Our target was the bacterial septation protein SpoVG.

Target sequence: MQITEVKVLPVNGDERLKAFVSIKLDACFVVRDMKIIQGNNGLFVAMPAKKMKDGTYRDLIHPLDQQTREMVEGLVLDEYKKVTSENVKKFSVVEGTQSKHVATV

Starting nanobody, numbered sequentially along the chain like the target: QVQLVESGGGLVQAGGSLRLSCAASGFNVSGQSMYWYRQAPGKEREWVAAILTTGGLIEYADSVKGRFTISRDNAKNTVYLQMNSLKPEDTAVYYCYVHLDDDYWGQGTQVTVSA

The two are predicted to dock like this:
């Protein structure tokens, strides 16, 4: 299984919701409504989920093993960093030095 | 052919209301997550609201929460943005957006809020 596209739509001005995400698998299947969320221990990728009647959430589409989960998260967060770093560089005229760590977002 | 056409923009005084429409063709809005963005002069395009297909979720940018309402009418294949309590800082071109096989943007509709 190859991730053939990562689309990240950043959200400005929200403390928790950082982006909407979709991915394409093998150029023939799409997973929509993924999100990048600011958690207590850093950014994470939330899978498409359904809100249950008891107020809890159940993932509808999710990786079945840890290696796949880490690969998906890595690609998504790398794309987020690229997209937001381009905006920072446009507005970071004063800095002049490229940050090497996502923590600057 | 996928097409998004926004309408309903105009000039309004602060505190007023406008309802934007995004008429879609070439796909069904009921099966897709749909988004509103806006771009003020000299600023980056920013997300405003989303109506997601997964779980029927609706999300708003913090700057518009409580004032704007996104909705859809599947029979008319149209997405709406009801904008209430408008402020001068809401002045922008508003765009409808969907991600299908590609990114599709409408042409935009101008909203101008005078003090």
């Amino acid at each position: 299984m190859q991730i053939t596209e990562v689309k990240v739509l950043p959200v400005n001005g929200d403390e928790r919701l950082k982006a909407f995400v979709s991915i394409k698998l093998d150029a023939c299947f799409v997973v929509r409504d993924m999100k990048i969320i600011q958690g207590n221990n850093g950014l994470f990728v939330a899978m498409p989920a359904k809100k249950m009647k008891d107020g809890t959430y159940r993932d509808l589409i999710h990786p079945l093993d840890q290696q796949t989960r880490e690969m998906v998260e890595g690609l998504v967060l790398d794309e987020y960093k690229k997209v937001t770093s381009e905006n920072v560089k446009k507005f970071s005229v004063v800095e002049g030095t490229q940050s090497k760590h996502v923590a600057t977002v | 052919q996928v097409q998004l056409v926004e309408s309903g923009g105009g000039l309004v005084q602060a505190g007023g209301s406008l309802r934007l429409s995004c008429a879609a063709s070439g796909f069904n809005v009921s099966g897709q997550s749909m988004y509103w963005y806006r771009q003020a002069p000299g600023k980056e395009r920013e997300w405003v609201a989303a109506i997601l297909t997964t779980g029927g979720l609706i999300e708003y940018a913090d700057s518009v929460k409580g004032r704007f309402t996104i909705s859809r009418d599947n029979a008319k294949n149209t997405v709406y943005l009801q904008m209430n309590s408008l402020k001068p800082e809401d002045t922008a071109v508003y765009y409808c957006y969907v991600h299908l096989d590609d990114d599709y943007w409408g042409q935009g509709t101008q909203v101008t809020v005078s003090a």

Every structure and outcome here was computed, so each verdict comes from a prediction of the interface and none from an experiment.

## Mutant 1: L52E

We began with L52E in the binder's CDR2, where the leucine rested against the target's F20 and D33. The modelled interface improved, and this became the best design so far.

The pose shifted. E52 gave up F20, stayed against D33 and formed a salt bridge with target K35, while binder E59 traded its own bridge to that lysine for a packing contact. The new charge pair probably outweighed the cost of placing one acid near another.

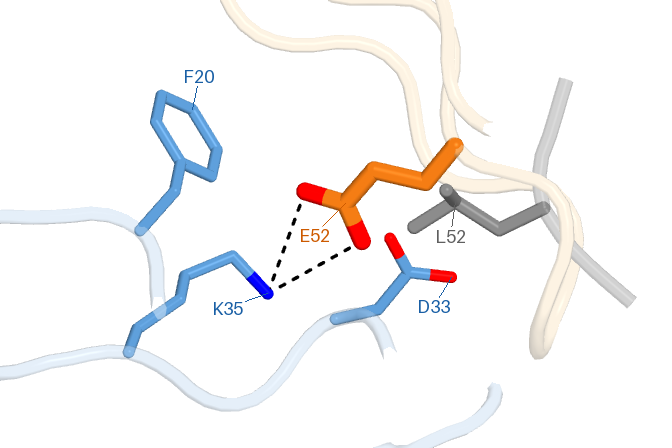
L52E beside target F20, D33 and K35, with the old side chain in gray, the new one in orange and target residues in blue. Here and below, any dashes link polar atoms that lie close in one sampled model; the text goes by what most predictions agree on, which may be fewer bonds.

## Mutant 2: T53V

Next door, the binder's T53 made a backbone hydrogen bond to target D33. Substituting it, as T53V, brought a predicted gain, and the valine was carried forward with E52.

The hydrogen bond survived, and binder E59 stopped packing against target K35. Those contacts do not explain the gain. Valine resembles threonine with a methyl in place of the hydroxyl, so the site may prefer a compact, nonpolar side chain.

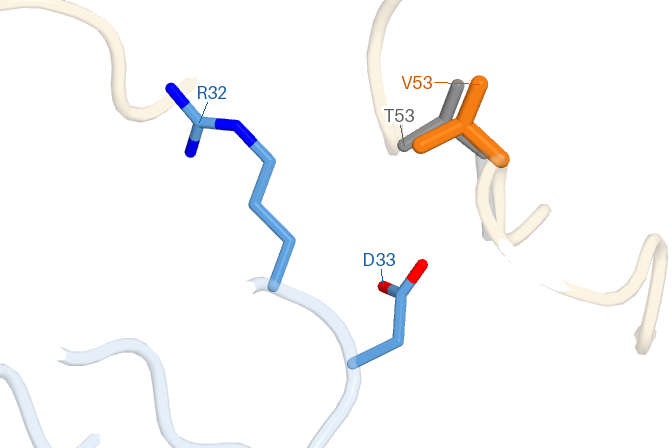
T53V with target R32 and D33.

## Mutant 3: G55I

G55I added a side chain in CDR2 where glycine had only grazed the target's A49, K50 and L60. The calculation strongly disfavored it, so glycine stayed.

I55 lay against target K50, and binder V53 and L100 picked up contacts with target R32 and K24, respectively. However, binder L57 lost its contact with target Y57. Glycine can adopt backbone angles that a branched residue cannot, and the loop may have needed that freedom.

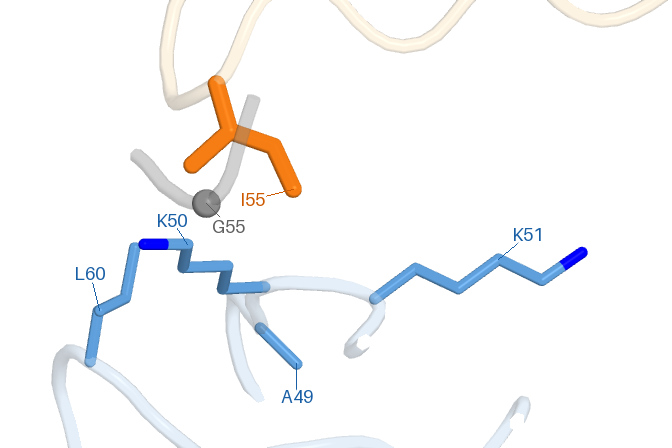
G55I among target A49, K50, K51 and L60.

## Mutant 4: D102A

In CDR3, D102A removed an acid that had no lasting contact with the target. The prediction was essentially unchanged, and the best design so far stood.

Alanine made no steady contact either, although binder E59 again leaned on target K35. The charge at position 102 seemed dispensable.

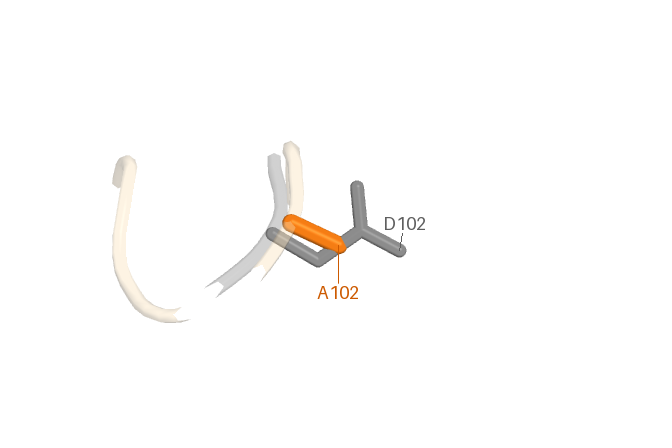
D102A, with no target residue near enough to draw.

## Mutant 5: T54S, G55L, L100P, D103E

This mutant combined T54S and G55L in CDR2 with L100P and D103E in CDR3. T54 had hydrogen-bonded to target D33 and nestled against D33, P48 and L60, while D103 had a salt bridge to target K7. G55 had skimmed the target's A49, K50 and L60, and L100 its K24 and R32. The result was a large predicted loss, and the set was discarded.

The complex could not be modelled with confidence, leaving no new contacts to read. Filling position 55 again was one suspect, but a smaller residue at 54, a rigid proline or a longer acid could also have contributed.

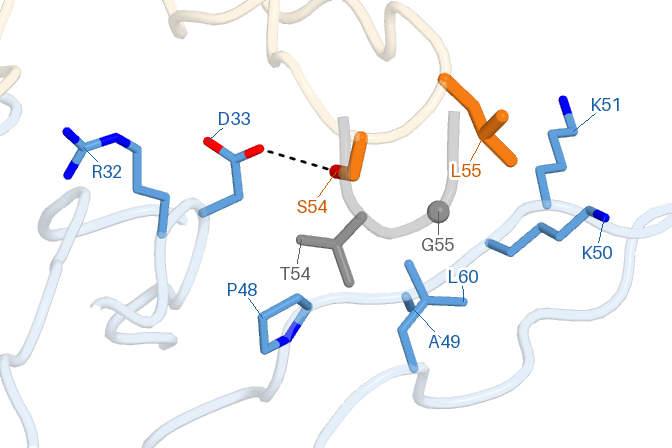
T54S and G55L with target R32, D33, P48, A49, K50, K51 and L60.

## Mutant 6: Q32D, S33R, D101Y, D103E

Here Q32D and S33R in CDR1 joined D101Y and D103E in CDR3. The binder's Q32 and S33 had hydrogen-bonded to the target's R32 and D33, respectively. D101 had been at the fringe of target K24, and D103 had paired with target K7. The modelled interface deteriorated sharply, and none of the four was kept.

No reliable pose emerged. On paper, both CDR1 substitutions offered complementary charges, but a salt bridge also needs the right reach, and arginine may have been too large for the serine's space. No single substitution could be blamed.

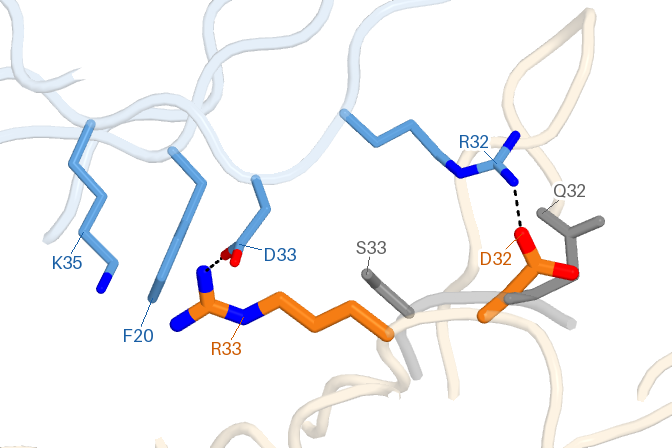
S33R and Q32D with target F20, R32, D33 and K35.

## Mutant 7: D101R

D101R reversed the charge of a CDR3 residue that only brushed target K24. It was disfavored by the calculation, and we retained the aspartate.

Arginine made equally little contact with K24, while binder E59 regained its packing on target K35. A positive charge near a lysine may have been the problem, since electrostatic repulsion needs no direct contact.

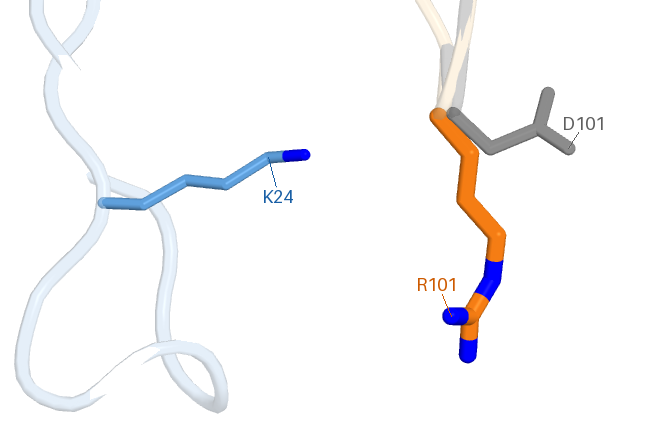
D101R near target K24, with the earlier binder superposed on the new pose.

## Mutant 8: Q32E, T54I, Y97F, D102A

This set spanned all three loops: Q32E, T54I, Y97F and D102A. Q32 had hydrogen-bonded to target R32, and T54 had hydrogen-bonded to target D33 while touching P48 and L60. Y97 had lain against target L9, and D102 had no steady partner. Together they produced a predicted gain, and all four joined E52 and V53 in the best design so far.

E32 now formed a salt bridge with target R32. I54 lost threonine's side-chain hydrogen bond but kept the backbone one, and extended its packing to target R32 and I61. F97 still met L9, and A102 remained uninvolved. The charge pair and the broader nonpolar contact were plausible causes, though neither was tested alone.

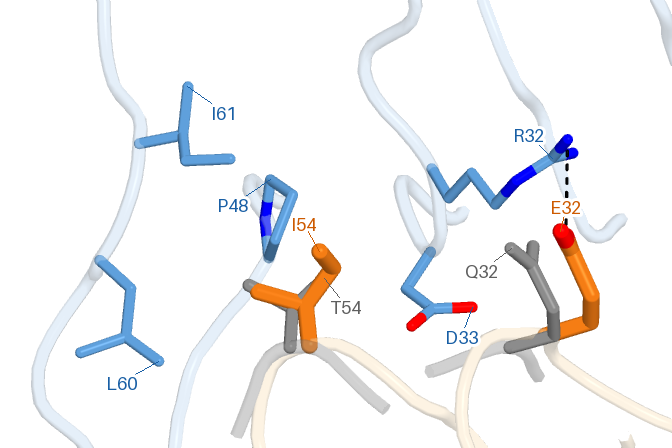
T54I and Q32E with target R32, D33, P48, L60 and I61.

## Mutant 9: N28T

N28T altered a CDR1 residue with no persistent target contact. The calculation was indifferent, and asparagine stayed.

Threonine found no partner either, presumably because this position lay outside the interface.

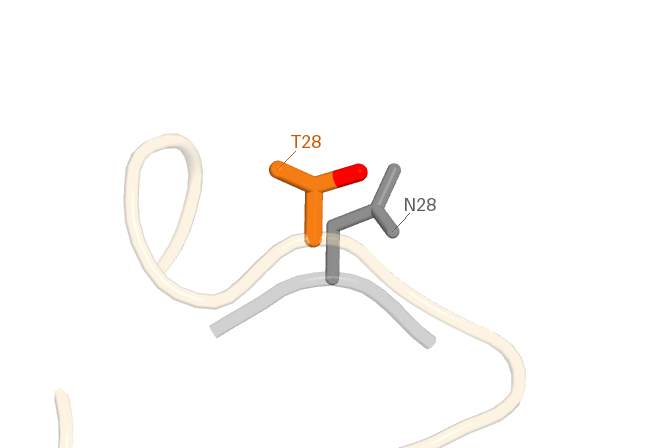
N28T, with no target residue within drawing range.

## Mutant 10: E32V, V53T, E59Y, Y104G

We then came to E32V in CDR1, V53T and E59Y in CDR2, and Y104G in CDR3. E32 and E59 had salt bridges to target R32 and K35, respectively, and E59 also lay against F20 and K35. V53 had its backbone bond to target D33, while Y104 had no regular contact. The predicted loss was large, and the mutant was set aside.

Both salt bridges vanished, and binder I54 lost touch with target R32 and I61. T53 kept the backbone bond, and Y59 packed against target L17, F20 and K35. In the framework, binder D62 gained contacts with target G13 and D14, and binder K65 paired with D14. These additions apparently could not offset the lost charge pairs and the reversal of T53V, although the individual costs were unresolved.

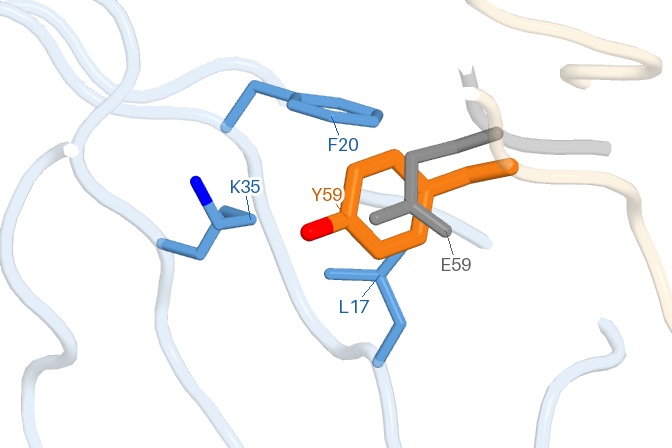
E59Y with target L17, F20 and K35.

## Mutant 11: E52R, V53H, I54L, G55F

Four consecutive CDR2 residues changed in E52R, V53H, I54L and G55F. E52 had paired with target K35, and V53 and I54 had backbone bonds to target D33. I54 had also covered the patch around target P48, L60 and I61, with G55 at its edge. The calculation came down heavily against this mutant, and the loop stayed as it was.

There was no trustworthy pose to inspect. Arginine could have repelled K35, and rings at 53 and 55 could have distorted the loop, but these possibilities could not be separated.

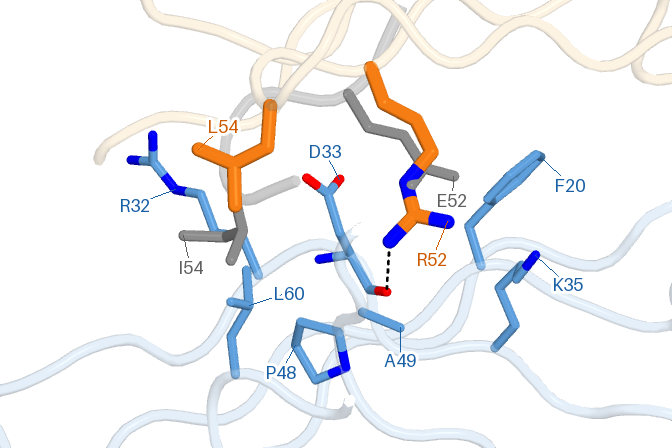
I54L and E52R with target F20, R32, D33, K35, P48, A49 and L60.

## Mutant 12: S33L, V53L, L57I, H99Y

This mutant carried S33L in CDR1, V53L and L57I in CDR2, and H99Y in CDR3. Both S33 and V53 had hydrogen-bonded to target D33, and binder L57 had rested on target Y57. H99 had lain against target K7, with a backbone bond to target R32. The modelled interface deteriorated greatly, and we kept none of them.

The binder shifted. Y99 preserved the histidine's contacts, added a hydrogen bond to target E5 and touched target S22. But I57 left Y57, and binder positions 33, 53 and 54 all lost their hydrogen bonds to D33, although L33 still touched it. Dismantling that network probably outweighed anything the tyrosine offered.

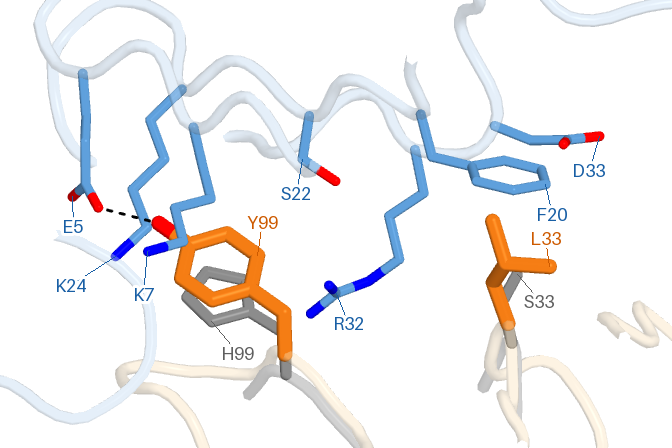
H99Y and S33L with target E5, K7, F20, S22, K24, R32 and D33.

## Mutant 13: V53N

V53N placed a polar amide at the CDR2 position whose backbone bonded to target D33. A large predicted loss followed, so valine remained.

Asparagine kept that bond, and the contacts offered no explanation. Since valine had also outperformed threonine, a nonpolar, beta-branched residue may have helped to shape the loop.

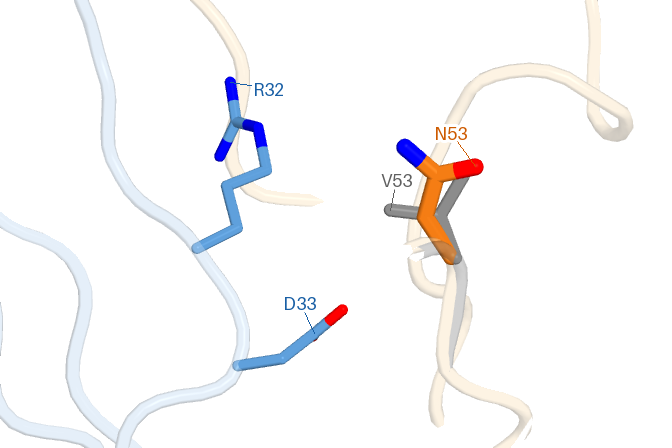
V53N with target R32 and D33.

## Mutant 14: A102T

With A102T we revisited a CDR3 position that had no stable target partner. The modelled interface held about level, and alanine was retained.

Threonine also made no steady contact. Three different residues had now behaved alike here, suggesting a tolerant site.

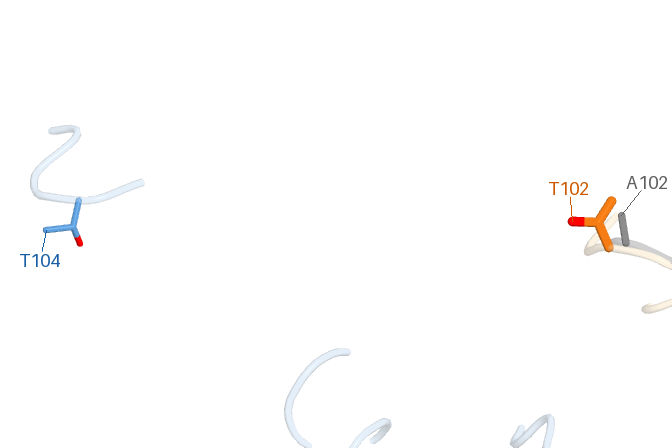
A102T with target T104.

## Mutant 15: I54R

I54R replaced the CDR2 isoleucine that packed against target R32, D33, P48, L60 and I61 and made a backbone bond to D33. It was strongly disfavored by the calculation and was not adopted.

Arginine held none of those contacts, even with the acidic D33. A long, charged side chain was probably a poor match for a largely nonpolar patch bordered by the target's own arginine.

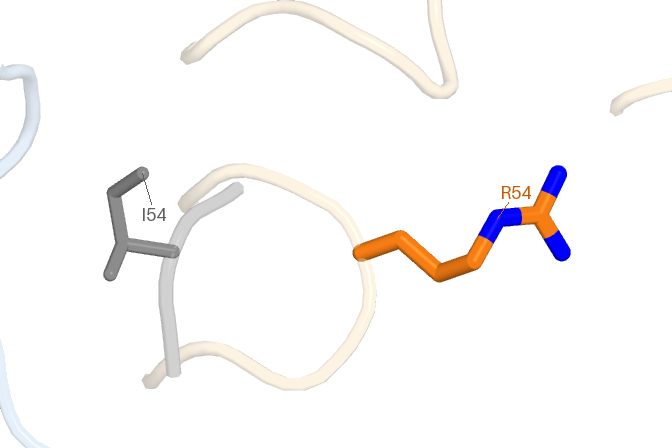
I54R, with the earlier binder superposed on the new pose and no target residue close enough to draw.

## Mutant 16: F97W

F97W enlarged the CDR3 aromatic ring that sat against target L9. This gave a large predicted loss, and phenylalanine stayed.

Tryptophan still reached L9, but binder Y35 no longer did, and binder I54 lost contact with target R32. Tyrosine and phenylalanine had both shared L9 with Y35, so the double ring may have crowded out its neighbor.

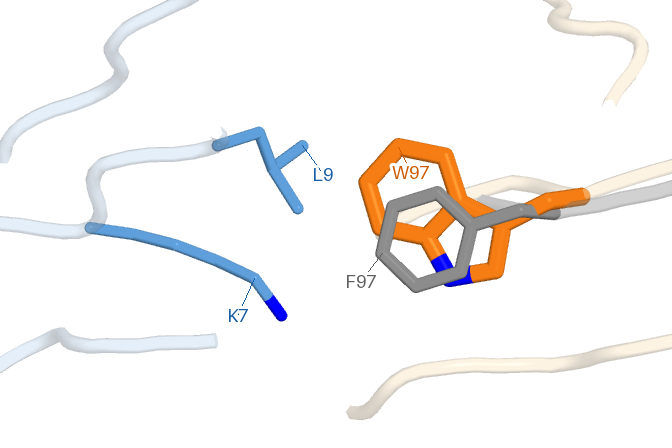
F97W with target K7 and L9.

## What the predictions favored

The best design overall was mutant 8, which carried Q32E, L52E, T53V, T54I, Y97F and D102A. The calculation favored it by a wide margin over the start, although confidence in its modelled interface was only moderate.

Final sequence: QVQLVESGGGLVQAGGSLRLSCAASGFNVSGESMYWYRQAPGKEREWVAAIEVIGGLIEYADSVKGRFTISRDNAKNTVYLQMNSLKPEDTAVYYCFVHLDADYWGQGTQVTVSA

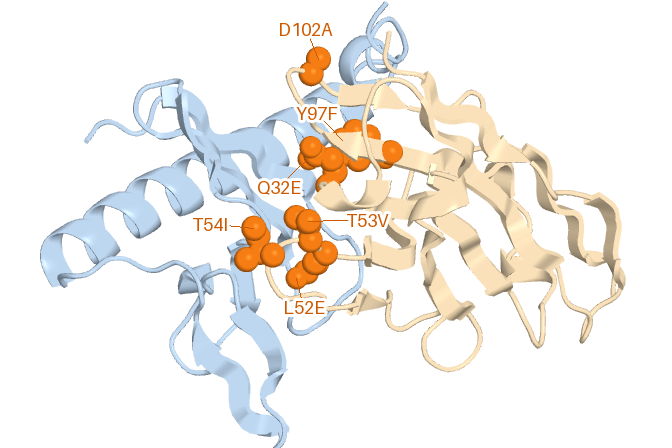
The final complex, with the target in pale blue, the binder in pale orange and side chains that differ from the start as orange spheres.

The predictions favored acids facing the target's basic residues: binder E32 for R32, E52 and E59 for K35, and D103 for K7. They also favored keeping the hydrogen bonds to target D33, from a small serine at binder position 33 and from the backbone at 53 and 54. In that loop, the preferred pattern was valine at 53, isoleucine at 54 against the target's P48, L60 and I61, and glycine at 55.

Nonpolar and aromatic contacts completed the modelled interface. Binder Y35, W47 and A50 covered target F20, Y35 and F97 shared target L9, and binder L57 and H99 rested on target Y57 and K7, respectively. Most of these were never varied alone, while binder positions 28 and 102 tolerated the substitutions tried.

The calculation argued against polar residues at binder position 53, arginine at 54 or 101, bulk at 55 and tryptophan at 97. It also disfavored mutants that picked up new contacts while giving up the salt bridges or the hydrogen bonds around target D33.